User: The target is an ABM domain-containing protein, or possibly one domain of it, and the binder is a nanobody.

Target sequence: MISITAIIKSKQENIEQVRNMVHHLVTETRKEDACIRYDLHTAENVFIIWEEWKDQAGLDIHNNQSYLQDFITKSETLTASPIQVYKTIQSL

Starting nanobody: QVQLQESGGGLVQAGGSLRLSCAASGGNLGFYNMAWFRQAPGKAREFAAGIRGRDGSTDYEDSVKGRFTISRDNAKNTMYLQMNSLKPEDTAVYYCAAVFPFFGPSLSDDDTYDYWGKGTQVTVSS

The two are predicted to dock like this:
């Protein structure tokens, strides 16, 4: 099992567009068989996704999905900073 | 699942040239960040060259700048390292590495790479 936290900080003027793109991303990602968890939390212009994947093979399939690559490409000019991605280990 | 295979290593005289290839399978790596690392005997693995999938921008370790050129052919799903003016200190096992660019910080940080080849030996004789 692979645990990931992604942090997406939108430019203030792009919040609604980024929200719509993130909602689409969450919807499509949850359809993938290897996706155990894909939980979205929001604070103003910050979108945080907590992800759990069955294994690396499943994550590889996800990383090659056109909807994810499209999201990354379109978000490059919309975010206030580069998207932060952490591979995590449960501490407690 | 993504797999990487290096080729093109071998024995070459100092001042000579080699071209390394890194063929990818199990996924289209045209969007991925990719890099070459090298490990000389008894030394830590070190960054040599990297290329970003998004914009094709490159980065080089100072000791190889002007001598090495990284490139990729997305139609062949293959990355290359052209190595010119080779020196005995370039002797190492060369590894290709790849990562999905979910905005990793640096091409030179080997901890960010998820996929690694088995390596190809380059030996430069004096």
């Amino acid at each position: 099992m692979i645990s990931i936290t992604a942090i997406i900080k939108s430019k203030q003027e792009n919040i609604e567009q980024v929200r719509n793109m993130v909602h689409h991303l969450v919807t499509e990602t949850r359809k993938e068989d290897a996706c155990i968890r894909y939980d979205l939390h929001t604070a103003e212009n910050v979108f945080i996704i907590w992800e759990e994947w069955k294994d690396q093979a499943g994550l590889d399939i996800h990383n090659n999905q056109s909807y994810l690559q499209d999201f990354i490409t379109k978000s490059e000019t919309l975010t206030a900073s580069p998207i932060q991605v952490y591979k995590t280990i449960q501490s407690l | 699942q993504v797999q990487l295979q290096e080729s093109g290593g071998g024995l070459v005289q100092a001042g000579g040239s080699l071209r390394l290839s890194c063929a990818a399978s199990g996924g289209n790596l045209g969007f991925y960040n990719m890099a070459w690392f090298r490990q000389a005997p008894g030394k830590a693995r070190e960054f040599a060259a990297g290329i970003r999938g998004r914009d094709g921008s490159t980065d080089y370790e100072d000791s190889v700048k002007g001598r090495f050129t990284i490139s990729r052919d997305n139609a062949k799903n293959t990355m290359y390292l052209q190595m010119n003016s080779l020196k005995p200190e370039d002797t190492a096992v060369y590894y290709c590495a790849a990562v999905f660019p979910f905005f990793g910080p640096s091409l030179s940080d080997d901890d960010t790479y998820d996929y690694w080849g088995k390596g190809t030996q380059v030996t430069v004789s004096s």

What is the site like?

Reply: Its helical part carries the target's Gln56, Asp60, Asn63, Asn64, Gln69, Ile72, Thr73 and Glu76, and a strand adds Val85, Tyr86 and Lys87. Numbering runs sequentially along each chain, without an antibody scheme. All structures and outcomes here are computed, not measured.

User: The best design so far is the baseline for each mutant. What happens with the nanobody's Asn28 to Thr in CDR1 and Phe100 to Tyr in CDR3?

Reply: The pair is predicted to be neutral, so the baseline stays. Thr28 keeps the hydrogen bond to the target's Asn64, which uses the binder's backbone. Tyr100 still rests against the target's Asn63 but trades Ile72 for Val85, one nonpolar partner for another.

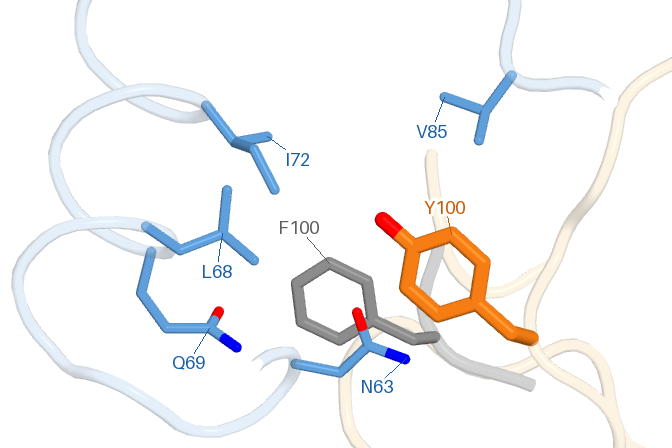
Phe100 to Tyr, with the old side chain gray, the new one orange, and target residues including Asn63, Ile72 and Val85 blue. In every panel, a dashed line is a polar contact in that particular model; the description keeps to bonds found in a majority of the models.

User: And Phe31 to Ile, in CDR1?

Reply: This swap is also predicted to be neutral and is not kept. Phe31 lies against the target's Gln69 and Ile72, which the smaller Ile only grazes. A new hydrogen bond from the binder's Arg54 to the backbone of target Ile83 may compensate.

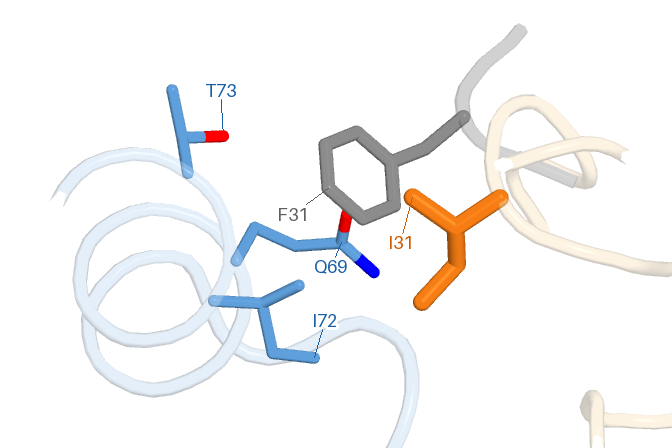
Phe31 to Ile beside the target's Gln69, Ile72 and Thr73.

User: What about Tyr32 to Ser with Phe100 to His?

Reply: Together they are predicted to be deleterious. In the baseline, Tyr32 brushes the target's Asp60, Asn63 and Asn64, while Phe100 sits against Asn63 and Ile72. The mutant cannot be placed reliably. Losing hydrophobic bulk may matter, but neither swap can be singled out.

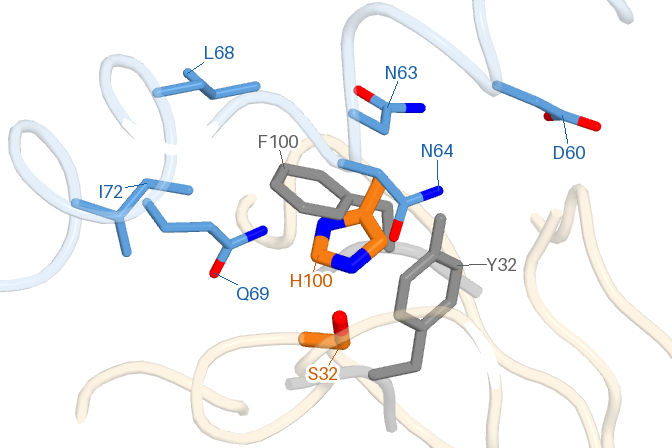
Phe100 to His and Tyr32 to Ser near the target's Asp60, Asn63, Asn64 and Ile72.

User: How does Phe31 to Asn fare?

Reply: The prediction is neutral, and the baseline stands. The mutant's pose is uncertain, however, so this is weak evidence that a small polar residue can replace the ring against the target's Gln69 and Ile72.

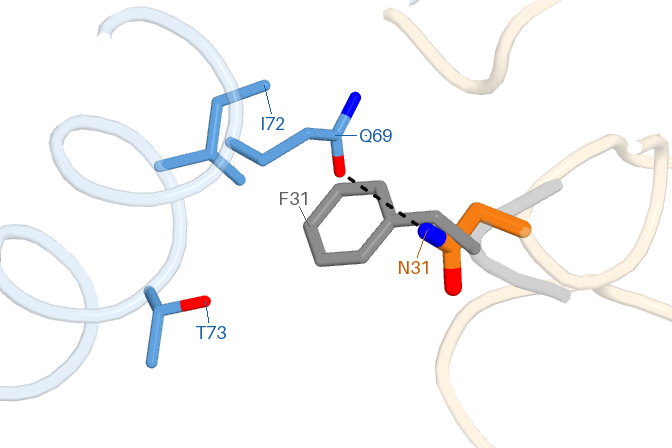
Phe31 to Asn with the target's Gln69, Ile72 and Thr73.

User: What does Phe103 to Tyr do in CDR3?

Reply: It is predicted to be beneficial and becomes the baseline. Phe103 has no consistent partner, whereas Tyr103, in a shifted pose, nestles against the target's Ile4, Leu59, Val85 and Lys87. The binder's Arg54 also gains contact with target Glu76, and its Phe102 with target Ile72. The hydroxyl makes no identified hydrogen bond, so the gain may come from the reseated interface.

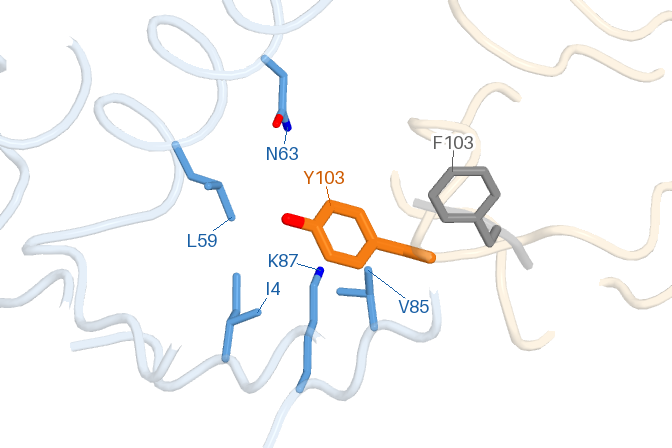
Phe103 to Tyr, with the old binder overlaid on the new pose, near the target's Ile4, Leu59, Val85 and Lys87.

User: What if Arg54 to Lys, in CDR2, comes with Tyr103 to Ile?

Reply: That mutant is predicted to be strongly deleterious. No dependable pose emerges. Lys keeps the charge Arg54 uses in a salt bridge to the target's Glu76 but has less reach, and Ile lacks the flat ring lying against target Val85 and its neighbours. Either could be responsible.

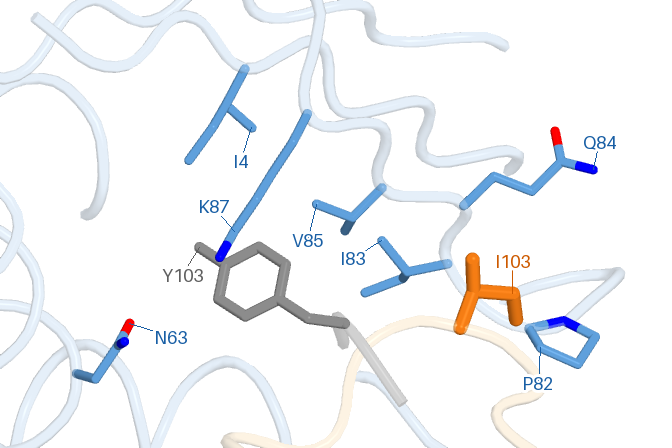
Tyr103 to Ile, overlaid on the earlier pose, near the target's Ile4, Val85 and Lys87.

User: And Asp114 to Asn, in CDR3?

Reply: On this baseline it is predicted to be deleterious. Asp114 forms a salt bridge with the target's Lys87, while uncharged Asn only skims Gln56. The pose moves, and the binder's Arg54 loses its bridge to target Glu76. Phe102 gains contacts with the target's Ile4 and Lys87, apparently too little to compensate.

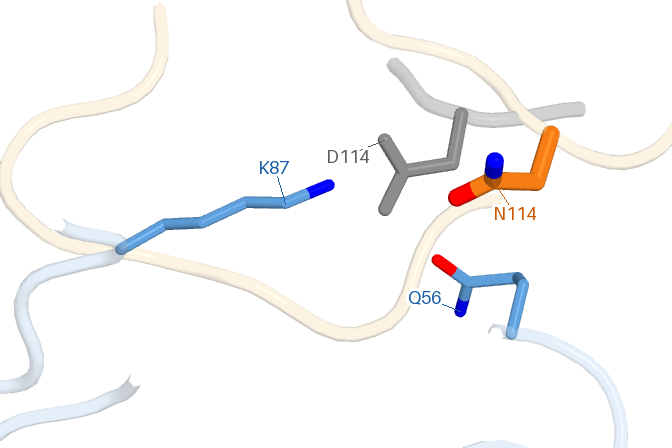
Asp114 to Asn beside the target's Gln56 and Lys87.

User: What about combining Gly27 to Pro, Phe31 to Tyr, Arg54 to Asp and Tyr115 to Phe?

Reply: The set is predicted to be strongly deleterious. The binder has no trustworthy placement, and there are several suspects. Pro restricts the CDR1 backbone, Tyr31 adds a hydroxyl near the target's Ile72, Asp54 could repel target Glu76, and Phe115 lacks the hydroxyl for hydrogen bonds to target Gln56 and Asp60.

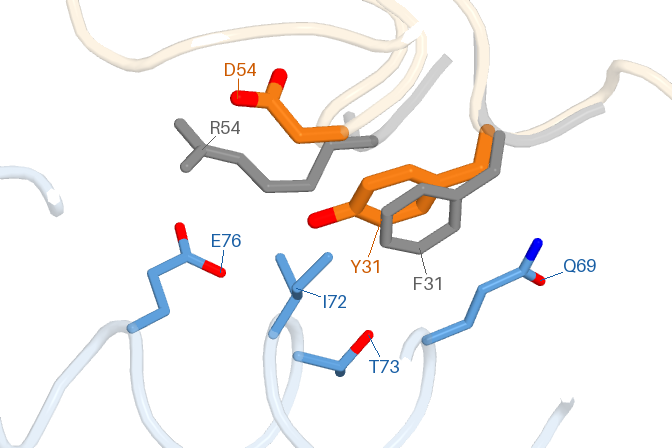
Phe31 to Tyr and Arg54 to Asp, overlaid on the earlier pose, near the target's Gln69, Ile72 and Glu76.

User: How about Phe102 to His, in CDR3?

Reply: A deleterious effect is predicted. Phe102 covers the target's Ile72, Ile83 and Val85, whereas His makes only glancing contact with Val85, Tyr86 and Lys87. The binder's Arg54 also loses target Glu76. The more polar ring probably suits that hydrophobic patch poorly.

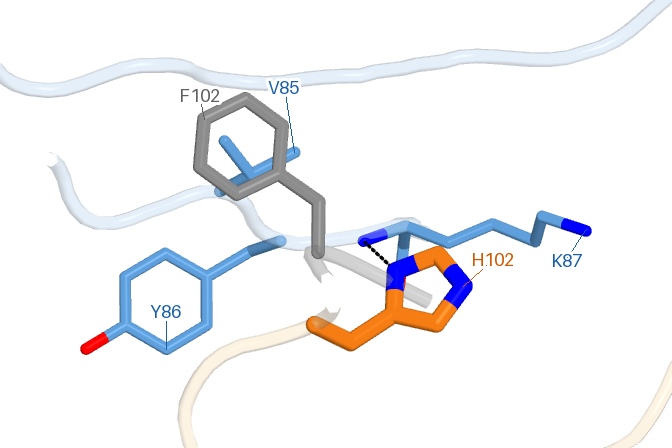
Phe102 to His, with the old binder overlaid on the new pose, beside the target's Val85, Tyr86 and Lys87.

User: What does Asp114 to Glu give?

Reply: It is predicted to be neutral, leaving the baseline unchanged. The longer acid retains the salt bridge to the target's Lys87. Set beside the Asn mutant, this suggests that charge matters more than length in this pose.

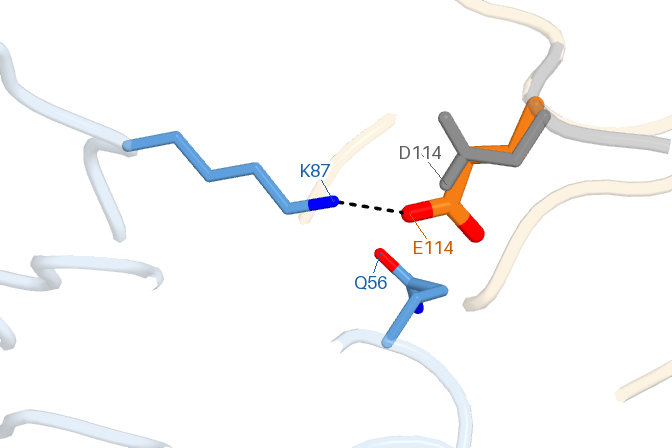
Asp114 to Glu with the target's Gln56 and Lys87.

User: And Pro105 to Asp, also in CDR3?

Reply: The swap is predicted to be deleterious. Neither residue touches the target consistently, yet the binder's Tyr103 loses target Val85, Asp114 loses its bridge to target Lys87, and Tyr115 its hydrogen bond to target Gln56. Proline's rigid backbone may hold the loop in shape.

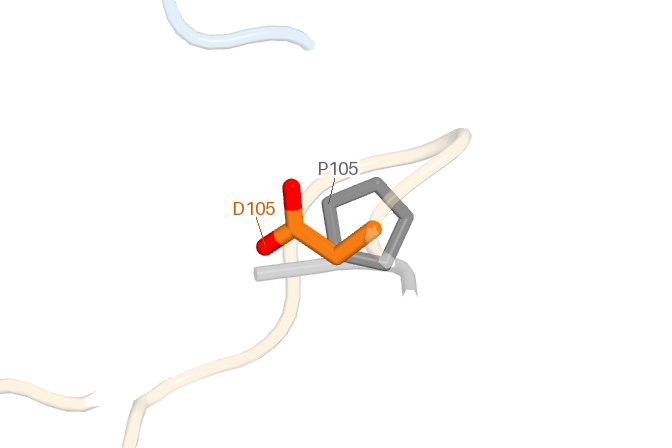
Pro105 to Asp, with the old binder overlaid on the new pose and no target residue close enough to draw.

User: What happens with Gly27 to Asp, in CDR1?

Reply: This one is predicted to be strongly deleterious. Gly27 just reaches the target's Asn64, and with Asp the pose becomes uncertain. The loop may need glycine's flexibility or small size, and an acid could also be unwelcome near target Asp60.

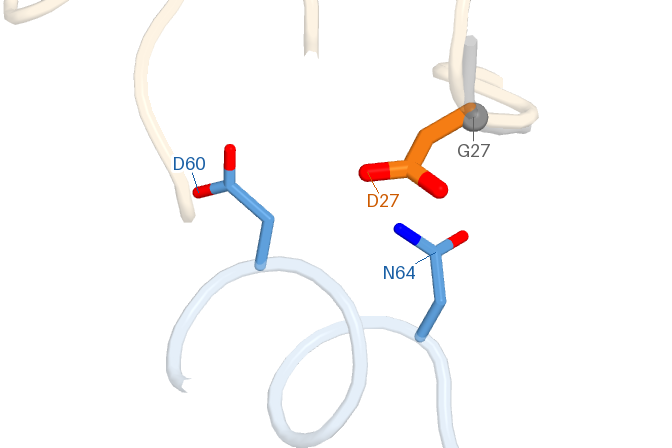
Gly27 to Asp near the target's Asp60 and Asn64.

User: And Gly53 to Ala, in CDR2?

Reply: It is predicted to be beneficial and is carried forward. Neither residue holds a target contact, so the effect looks indirect, perhaps through a stiffer loop. The binder's Tyr103 now forms a backbone-to-backbone hydrogen bond with target Val85 and lies against Gln84 and Tyr86. The binder's Gly26 replaces its Asn28 as backbone partner to target Asn64, while Asp114 is left only faintly touching target Lys87.

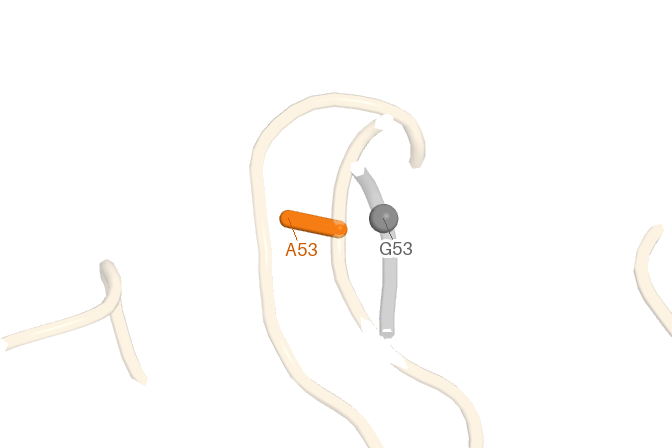
Gly53 to Ala, with the old binder overlaid on the new pose and no target residue near enough to show.

User: What about Tyr103 to Phe, Ser106 to His, Asp114 to Asn and Tyr115 to His, all in CDR3?

Reply: As a group they are predicted to be beneficial, and all enter the baseline. Phe103 keeps Tyr's contacts, including the backbone bond to target Val85, so the hydroxyl seems dispensable now. Position 106 still has no regular partner. Asn114 leans on the target's Gln56 and hydrogen bonds to Asp60, while His115 largely gives up Tyr's hold on Asp60. No single swap earns the credit, but Asn114 may be acceptable now because the salt bridge it cost earlier is already gone.

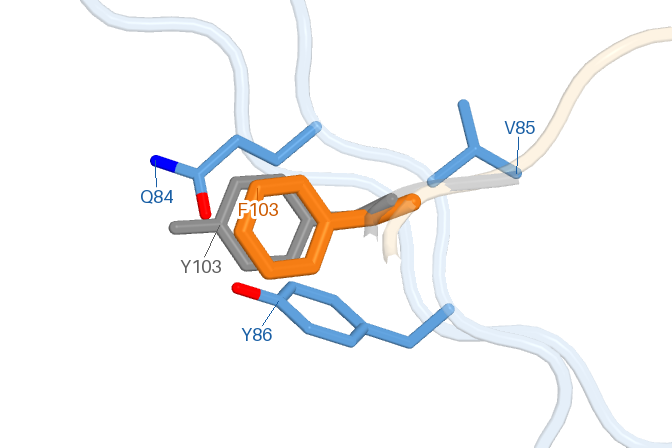
Tyr103 to Phe beside the target's Gln84, Val85 and Tyr86.

User: How does Asn28 to Ser do?

Reply: The predicted effect is strongly deleterious. Asn28 only brushes the target's Asn64 and Gln69, and Ser still brushes Asn64. So small a contact change does not explain the result.

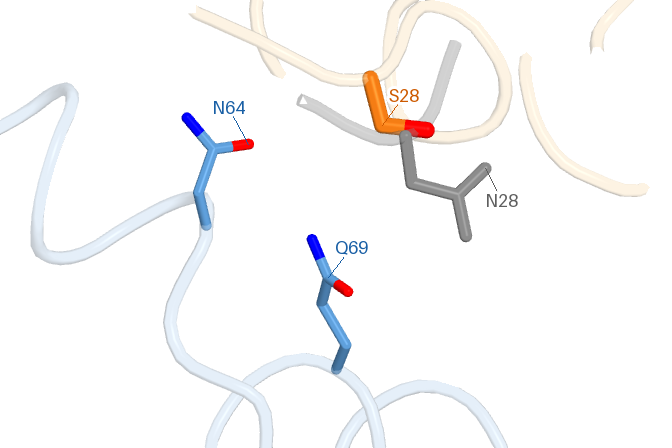
Asn28 to Ser near the target's Asn64 and Gln69.

User: And Gly26 to Ser, Phe31 to Leu, Arg54 to Pro and Phe103 to Arg together?

Reply: They are predicted to be strongly deleterious. No convincing pose remains. Each alters a contact point: Gly26 bonds to the target's Asn64, Phe31 meets Gln69 and Ile72, Arg54 pairs with Glu76, and Phe103 lines the strand. Pro cannot form that salt bridge, but the blame cannot be divided.

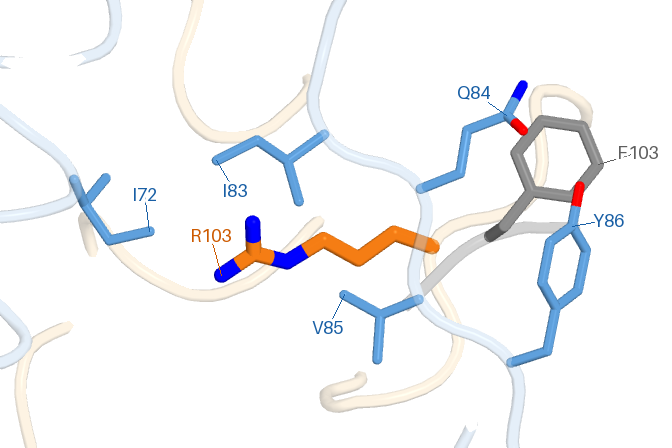
Phe103 to Arg near the target's Gln84, Val85 and Tyr86.

User: What about Phe31 to Tyr alone?

Reply: By itself it is predicted to be strongly deleterious. The fit against the target's Gln69 and Ile72 gives way to an unresolved pose. Since the smaller Ile and, less certainly, Asn are neutral on the starting design, the trouble may be extra length more than polarity.

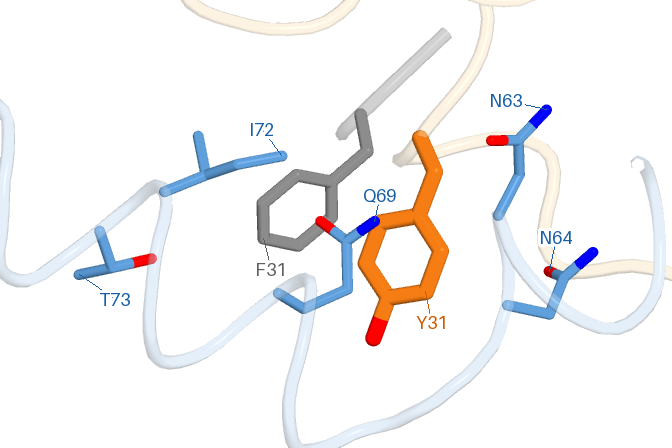
Phe31 to Tyr among the target's Asn64, Gln69, Ile72 and Thr73.

User: And Leu29 to Ile with Tyr32 to Leu, in CDR1?

Reply: This pair is predicted to be beneficial and joins the baseline. Tyr32's hydrogen bond to the target's Asn64 disappears, and neither new residue has a lasting target contact. The binder's Phe100 leaves target Ile72 and settles against Asp60 and Asn64, while Phe102 gains target Lys87. A smaller residue at 32 may make room for Phe100, though the swaps are not separated.

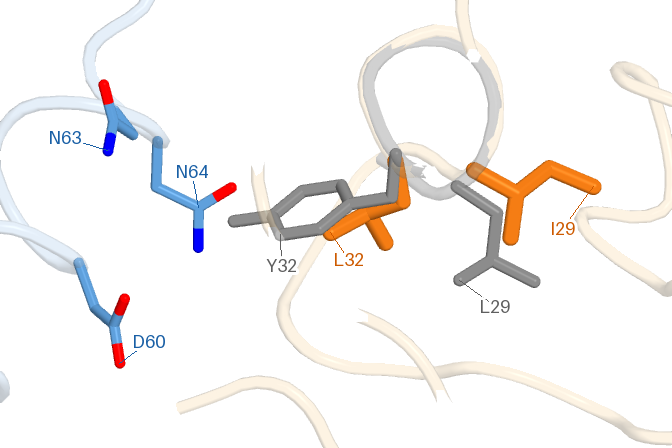
Tyr32 to Leu and Leu29 to Ile with the target's Asp60, Asn63 and Asn64.

User: What does Asn28 to Asp with Phe103 to Leu do?

Reply: The combination is predicted to be strongly deleterious. Asp28 gains a backbone hydrogen bond to the target's Asn64, but the binder's Phe100 loses that residue. Leu103 touches target Gln84, without Phe's backbone bond to Val85 or its contact with Tyr86. Weaker strand pairing is a plausible cause, although position 28 is sensitive too.

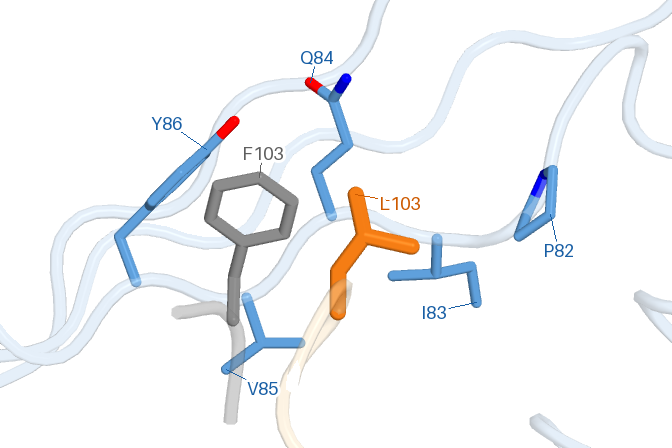
Phe103 to Leu along the target's Gln84, Val85 and Tyr86.

User: Which design is best overall, and what does this target want?

Reply: The best carries Leu29 to Ile, Tyr32 to Leu, Gly53 to Ala, Ser106 to His, Asp114 to Asn and Tyr115 to His, with position 103 back at Phe. It is predicted to be far better than the start, with a confidently modelled interface.

Final nanobody: QVQLQESGGGLVQAGGSLRLSCAASGGNIGFLNMAWFRQAPGKAREFAAGIRARDGSTDYEDSVKGRFTISRDNAKNTMYLQMNSLKPEDTAVYYCAAVFPFFGPHLSDDDTYNHWGKGTQVTVSS

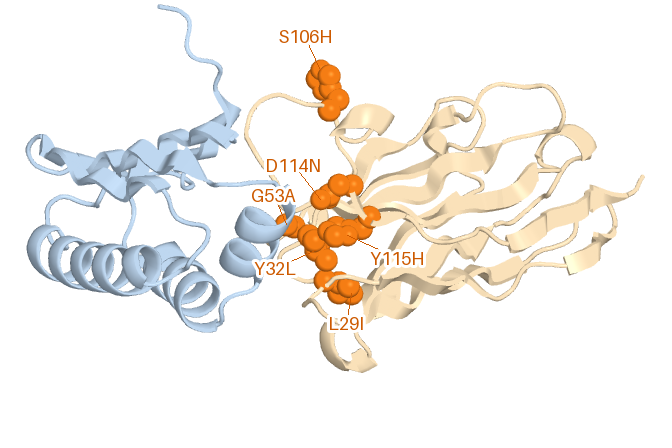
The final complex, with the target pale blue, the binder pale orange and side chains that differ from the start as orange spheres.

The predictions favor an aromatic CDR3. Phe100 lies over the target's Asp60, Asn63 and Asn64, Phe102 over Val85 and Lys87, and Phe103 against Tyr86, with its backbone bonded to Val85. Around these, Phe31 meets the target's Gln69 and Ile72, the Gly26 backbone bonds to Asn64, and a positive Arg54 pairs with Glu76. Polar Asn114 and His115 both hydrogen bond to target Asp60 in the final model, although an acid is preferred at 114 while the pose lets it reach target Lys87.

Away from direct contact, they favor Ala53, Pro105 and the pairing of Ile29 with Leu32, probably for loop shape and fit. They disfavor Asp at 27 or 105, Ser at 28, Tyr at 31 and His at 102. Non-aromatic residues at 103 and replacements for Arg54 also look risky, though these appear only alongside other swaps.